# A minibinder against a DUF5615 domain-containing protein

The target was a DUF5615 domain-containing protein from a marine sediment metagenome.

Target sequence: MKLYRIFTENVNYQNITERLDIHFPNGYTIINANGARQGQREKSLIIEIVINSPVAFYKPVEQFVYWLKKFNEQDAVLLEVIECESRLL

Starting binder sequence: SEELERQLEEEVDKLAEKALSEFKDILADPSTTEPHYRISKEVTVMGSRYDLYVAVIKEDDGSLEPVINVNDLD

Co-folded model of the target and the binder:
């Protein structure tokens, strides 16, 4: 299974969480972060989603990111994909 | 496998069509306050169990967008 990390600006937080609830009903985690780039401070969100999908014909993270980029008017969103083992106990 | 993906895609397409049909009128009703509705179905394909989810979202332009999840239950 894979851990997906989406790095985005911390804007429209409520709209982001409402949409995440629809795309990822099994859950997600949001981490508030502070970054800096080229001398500018930036508030950001790190959205973490664990996906155990057997198929590649649908891409739920890409579907959410497509919406996010349009809604937040962002040209790019950083996505990290990490191989993991995750279990609910 | 390509056959597993083909059969799962067929099952997802059926569920998405059903969800769009079932939710079209309620999402078009101006008295409806919920912006989305979803259904799920457990299927067995090639001896393995999967949970299929489809949510239908009403977008700002009035279009209906299906959102899909497939989870391995085994």
């Amino acid at each position: 299974m894979k851990l997906y990390r989406i790095f985005t600006e911390n804007v429209n937080y409520q709209n982001i969480t409402e949409r995440l609830d629809i795309h990822f009903p099994n859950g997600y985690t949001i981490i508030n972060a502070n970054g800096a780039r080229q001398g500018q401070r930036e508030k950001s969100l790190i959205i973490e989603i664990v996906i155990n999908s057997p198929v590649a014909f649908y891409k739920p993270v890409e579907q959410f990111v497509y919406w996010l980029k349009k809604f937040n008017e962002q040209d790019a969103v950083l996505l990290e994909v990490i191989e993991c083992e995750s279990r609910l106990l | 496998s390509e056959e597993l993906e083909r059969q799962l895609e067929e099952e997802v397409d059926k569920l998405a069509e059903k969800a769009l049909s079932e939710f079209k009128d309620i999402l078009a009703d101006p008295s409806t306050t919920e912006p989305h509705y979803r259904i799920s179905k457990e299927v067995t394909v090639m001896g393995s169990r999967y949970d299929l989810y489809v949510a239908v979202i009403k977008e700002d332009d009035g279009s209906l967008e299906p959102v899909i999840n497939v989870n391995d239950l085994d």

None of these binders was made or tested, and every structure and binding outcome described here was computed.

## The binder's helix and sheet

The first trial introduced E5M+L8Q+Y53K+I57V, and the predicted verdict was destabilizing for binding. In the parent sequence, the best design so far, helix residues E5 and L8 lay against target V55, with L8 also reaching target F57. On strand 2, I57 met target R19 and I22, while Y53 had no consistent partner. The variant could not be placed reliably on the target. A polar glutamine and a shorter valine may have weakened both nonpolar patches.

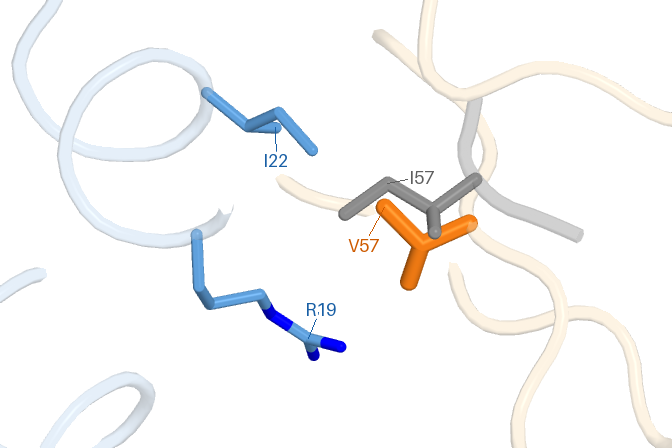
Binder I57V beside target R19 and I22, with the old side chain gray, the new one orange and target residues blue. Here and below, any dashes link polar atoms that lie close in one sampled model; the text follows the consensus of the predictions, so the two can differ.

Against the target, E5R+L8Y+E9P+N69G made for a worse predicted binder, again with an uncertain binding mode. Binder E9 had rested against target F57, and N69, on strand 3, had hydrogen-bonded to the backbone of target H23. Proline tends to disrupt a helix and glycine has no side chain to offer, so either could have contributed.

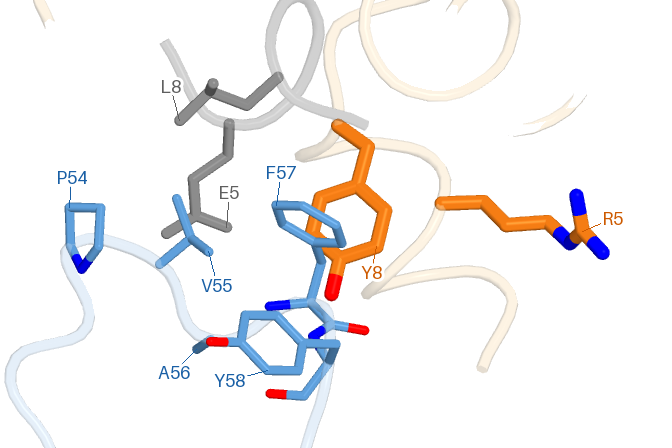
L8Y and E5R near target P54, V55, A56, F57 and Y58, with the variant laid onto the earlier design's pose.

The L8N mutant was expected to bind about as avidly as the parent sequence. Asparagine gave up the leucine's contacts with target V55 and F57. Elsewhere, binder D13 gained a hydrogen bond to target Y58, R38 bonded to the backbone of target D21, and Y53 met target I22. These gains may have offset the loss, suggesting that L8 was dispensable here. The substitution was not kept.

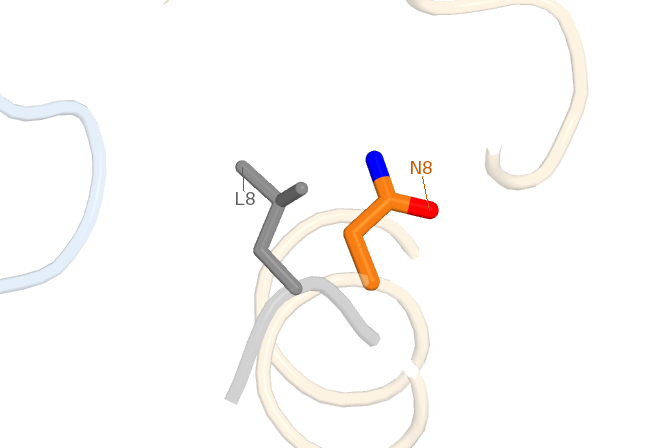
L8N, with the old binder laid onto the new pose and no target residue close enough to draw.

## Along strand 3

After I68M+D72I, the predicted affinity was about the same, and the starting design remained the parent sequence. Methionine lay against target Y58 as isoleucine had, one greasy side chain apparently standing in for another. Binder D72 had only grazed target N52 and P54, whereas I72 nestled against N52 and made a backbone-to-backbone hydrogen bond with it, without evident net benefit.

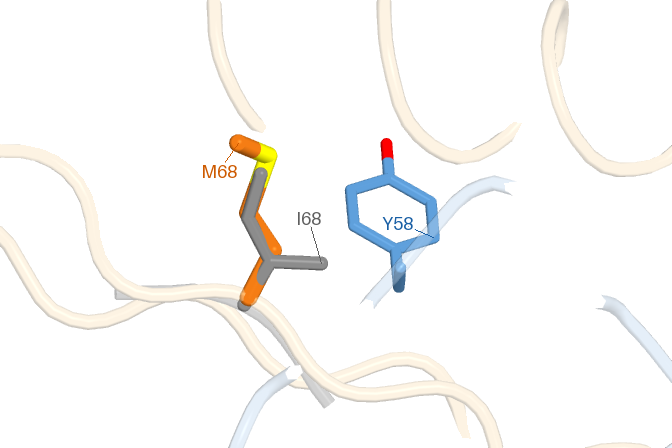
Binder I68M beside target Y58.

E9D+Y53M+V67E+I68L was predicted to be strongly detrimental to binding. No dependable complex emerged. Binder V67 had rested against target H23, I68 against target Y58, and E9 against target F57. Putting a carboxylate at the nonpolar V67 site was a plausible cause, although the trial did not separate it from the other substitutions.

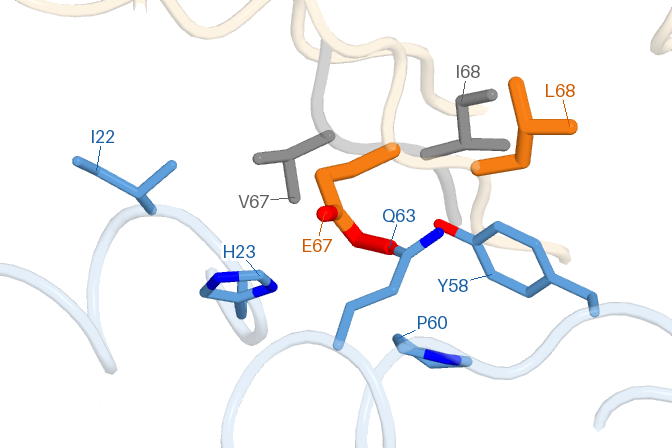
Binder V67E and I68L among target I22, H23, Y58, P60 and Q63.

The computed binding outcome for N71I was a gain, and this variant became the parent sequence. Binder N71 had hydrogen-bonded to target N26, which isoleucine merely brushed. Binder E5 now touched target A56 and bonded to its backbone, N69 switched its hydrogen bond from target H23 to Y58, and P66 lost its backbone bond to target Q63. The local contacts did not explain the gain, which may have reflected a resettling of the wider interface.

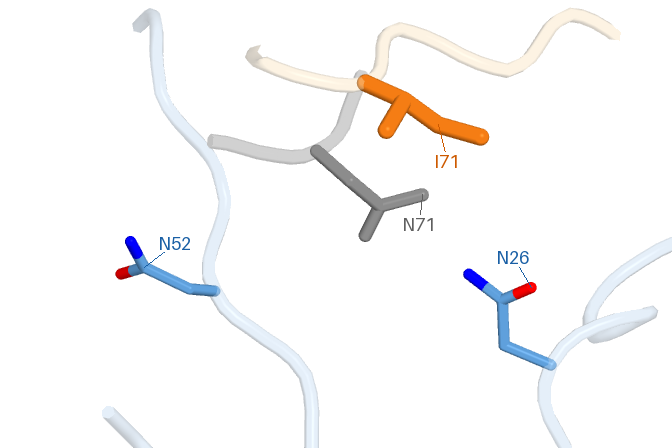
Binder N71I beside target N26 and N52.

## Facing target F57 and I22

For E5I+E9K+V45I, the predicted verdict was destabilizing. Binder I5 lay against target F57, abandoning the glutamate's contacts with target V55 and A56, including the hydrogen bond that a hydrocarbon side chain cannot make. K9 met F57 as E9 had, and position 45, on strand 1, stayed unengaged. The change at position 5 was a reasonable suspect, and the binder's recovered bonds to target Q63 and H23 did not rescue the variant.

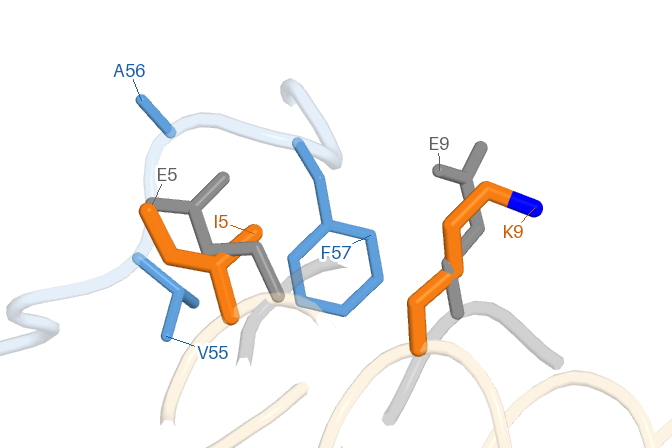
Binder E5I and E9K beside target V55, A56 and F57.

H36Q+R38K+V67A made for a far worse predicted binder, with no trustworthy placement on the target. On strand 1, H36 had leaned against target I22 and R38 had skimmed target P25, while V67 had covered target I22 and H23. Removing the histidine ring and trimming the valine together probably left I22 poorly enclosed.

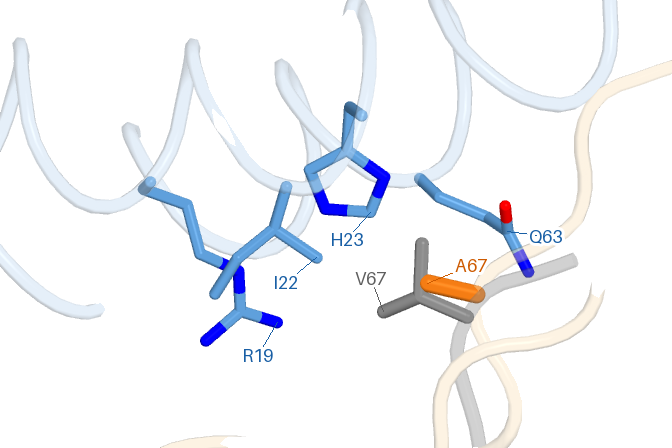
Binder V67A among target R19, I22, H23 and Q63.

The L8F+E9H+D60A+I71R mutant was expected to bind less avidly than the parent sequence. The binder shifted, and F8 only grazed target Y58 where leucine had met target V55 and F57. Binder E5 moved from target V55 and A56 to F57, losing its hydrogen bond. H9 retained F57, R71 still only brushed target N26, and loop residue 60 lost a marginal contact. The bulky ring at position 8 may have displaced the helix.

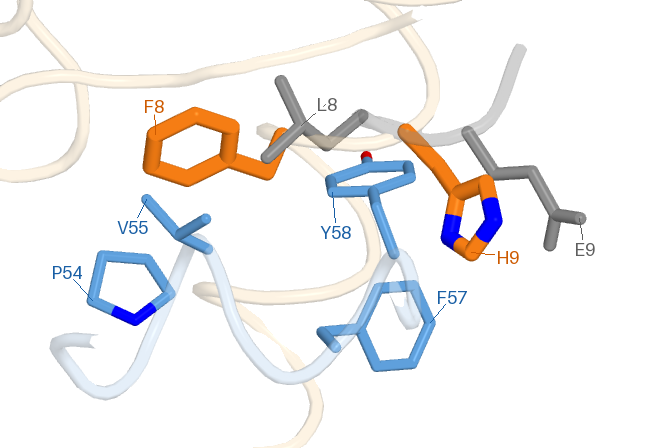
Binder L8F and E9H near target P54, V55, F57 and Y58.

## The flanks of the sheet

After E9K+E34P+E65F+I71N, the predicted affinity was higher, and all were carried forward, restoring the original N71. At the start of strand 3, E65 had skimmed target R19, whereas F65 settled against target Q63. K9 kept its contact with target F57, loop residue P34 had no regular partner, and N71 lightly touched target N26 and N52. Binder Y53 also bonded to the backbone of target I22 and met P25, and P66 regained its bond to Q63. The broad aromatic face of F65 offered a plausible explanation, though it was never tried alone.

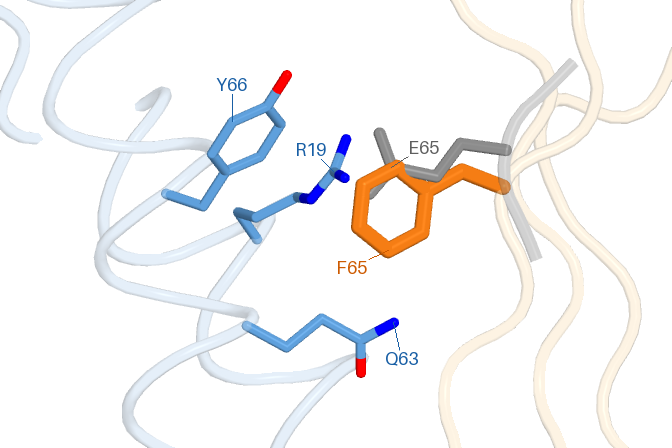
Binder E65F near target R19, Q63 and Y66.

E5T+A55M+P66R was predicted to be highly detrimental relative to the new parent sequence. The shorter T5 lost the hydrogen bond to target A56 and only grazed target V55 and F57. On strand 2, M55 pressed against target I22 more than alanine had, but binder H36 lost I22 and I57 lost target R19, suggesting crowding. R66 preserved the backbone bond to target Q63.

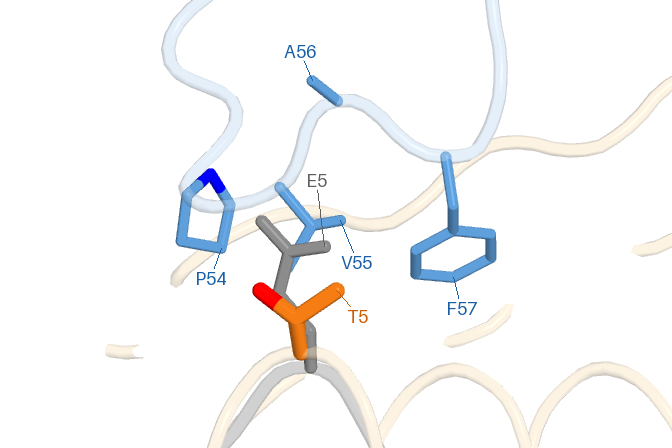
Binder E5T near target P54, V55, A56 and F57.

The computed binding outcome for K9M+E59L+N71A was a large loss, and the binder's position became uncertain. Binder K9 had lain against target F57, and N71 had been peripheral. E59, on strand 2, had formed a salt bridge with target R19. Leucine cannot pair with that positive charge, making E59L a likely but unproven contributor.

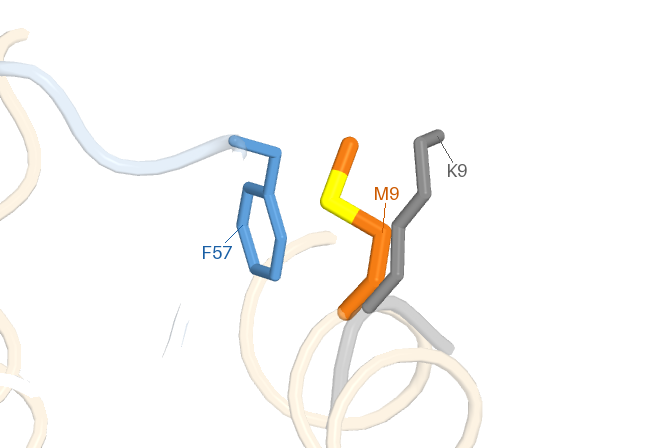
Binder K9M beside target F57.

## Around target Y58 and N52

For V12A, the predicted verdict was roughly neutral, and the parent sequence stood. Valine had met target F57, whereas the smaller alanine met target Y58. Binder L8 reached target P54, K9 made a backbone hydrogen bond with Y58, and V70 exchanged its P54 contact for a backbone bond with target S53. The helix seemed to accommodate the smaller residue by changing partners.

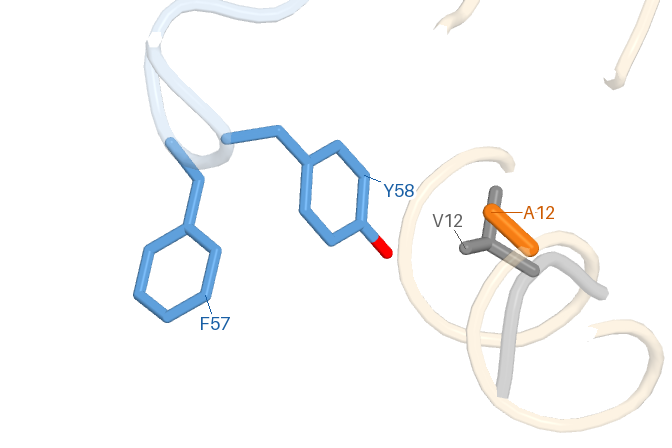
Binder V12A beside target F57 and Y58.

V12A+D51Q+D72S made for a better predicted binder and became the parent sequence. A12 again met target Y58, and the K9 and V70 backbone bonds reappeared, although E5 lost its hold on target V55 and A56. On strand 2, Q51 brushed target N26 where aspartate had lacked a partner, and S72 bonded backbone to backbone with target N52. Since V12A alone had been neutral, the gain seemed to need one or both aspartate replacements, perhaps because neutral groups are easier to bring into an interface. The N52 bond had also accompanied I72 without a gain, so it was probably insufficient by itself.

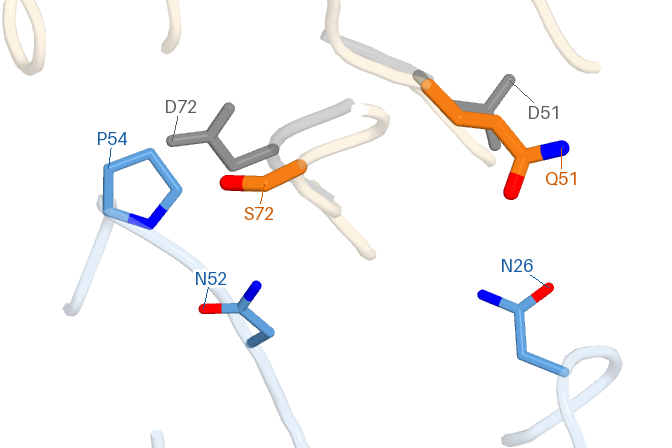
Binder D72S and D51Q near target N26, N52 and P54.

## The helix face and the start of strand 3

The E5Y+L8F+K9A mutant was expected to bind far less avidly than the parent sequence, and no reliable pose was found. Binder E5 had skimmed the target loop from P54 to F57, L8 had met target P54 and V55, and K9 had lain along target F57. The added rings may have crowded this loop, while alanine removed the long aliphatic stem that had covered F57.

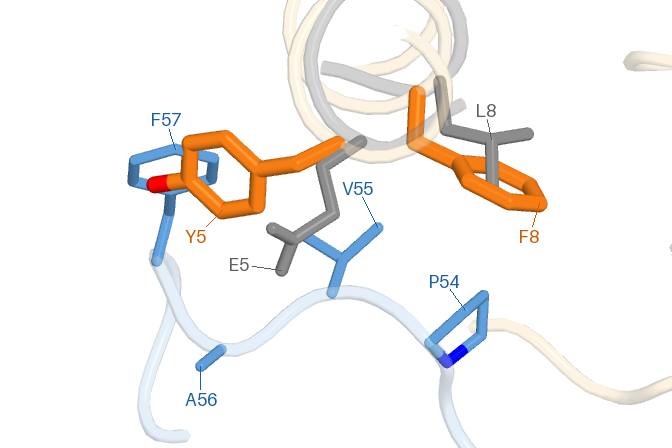
E5Y and L8F near target P54, V55, A56 and F57, with the variant laid onto the earlier design's pose.

After G62D+P66E, the predicted affinity was higher, and both substitutions were kept. Binder D62, like the glycine, had no lasting target contact, and E66 retained the backbone bond to target Q63. F65 gained target H23, and E5 recovered target V55 and its bond to A56. The substituted side chains' contacts did not explain the improvement, which may have come indirectly through strand geometry or charge.

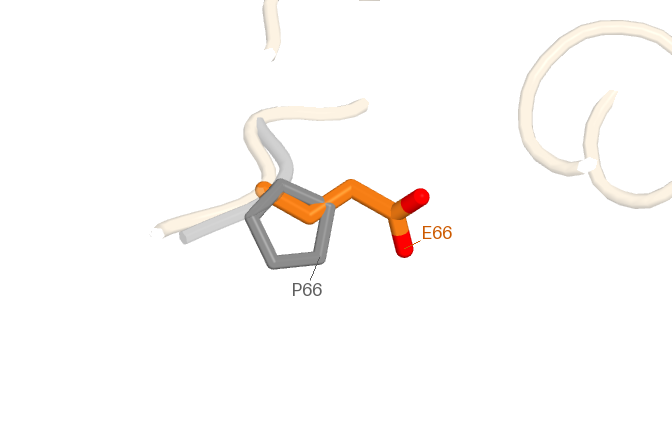
Binder P66E, with no target residue close enough to draw.

A28K was predicted to be about neutral for binding and was not adopted. Neither side chain at this helix position engaged the target, which probably explained the indifference.

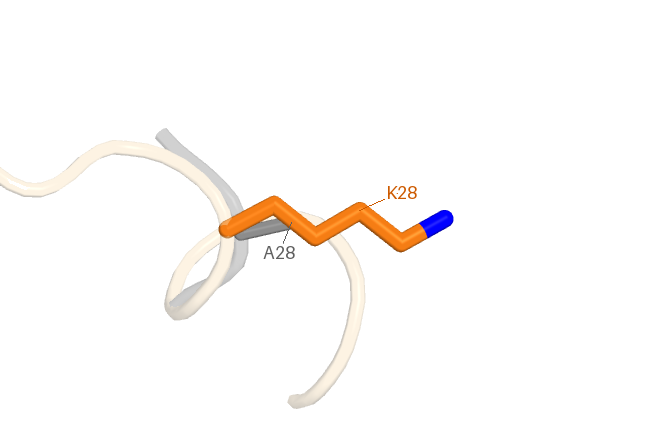
Binder A28K, with no target residue near enough to be shown.

## The interface as a whole

The best design carried E9K+V12A+E34P+D51Q+G62D+E65F+P66E+D72S. It was predicted to bind far better than the starting design, with a confidently modelled interface.

Final binder sequence: SEELERQLKEEADKLAEKALSEFKDILADPSTTPPHYRISKEVTVMGSRYQLYVAVIKEDDDSLFEVINVNSLD

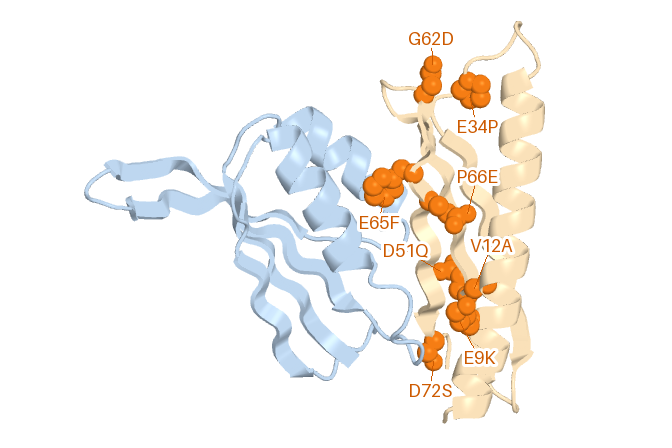
The final complex, with the target pale blue, the binder pale orange and side chains that differ from the start as orange spheres.

The predictions favored a helix fitted to the target's P54–Y58 loop, with glutamate at binder position 5 to bond to A56, leucine at 8, a long side chain at 9 along F57, and alanine or valine at 12. Binder D13 hydrogen-bonded to target Y58, which nonpolar I68 and V70 also covered.

On the sheet, they favored keeping binder H36, R38, Y53, I57 and V67 around target I22 and H23, with acidic E59 opposite target R19. Aromatic F65 spanned target H23, Q63 and W67. Neutral, polar Q51 and S72 suited the region of target N26 and N52, with Q51 ultimately hydrogen-bonded to N26. Backbone bonds from binder positions 66, 70 and 72 secured strand 3.

The predictions argued against aromatic rings at binder positions 5 and 8, proline at 9, a bulky residue at 55, a charged or smaller residue at 67, and loss of the acid at 59. Each of these warnings came from combined substitutions, so the individual penalties remained inferences.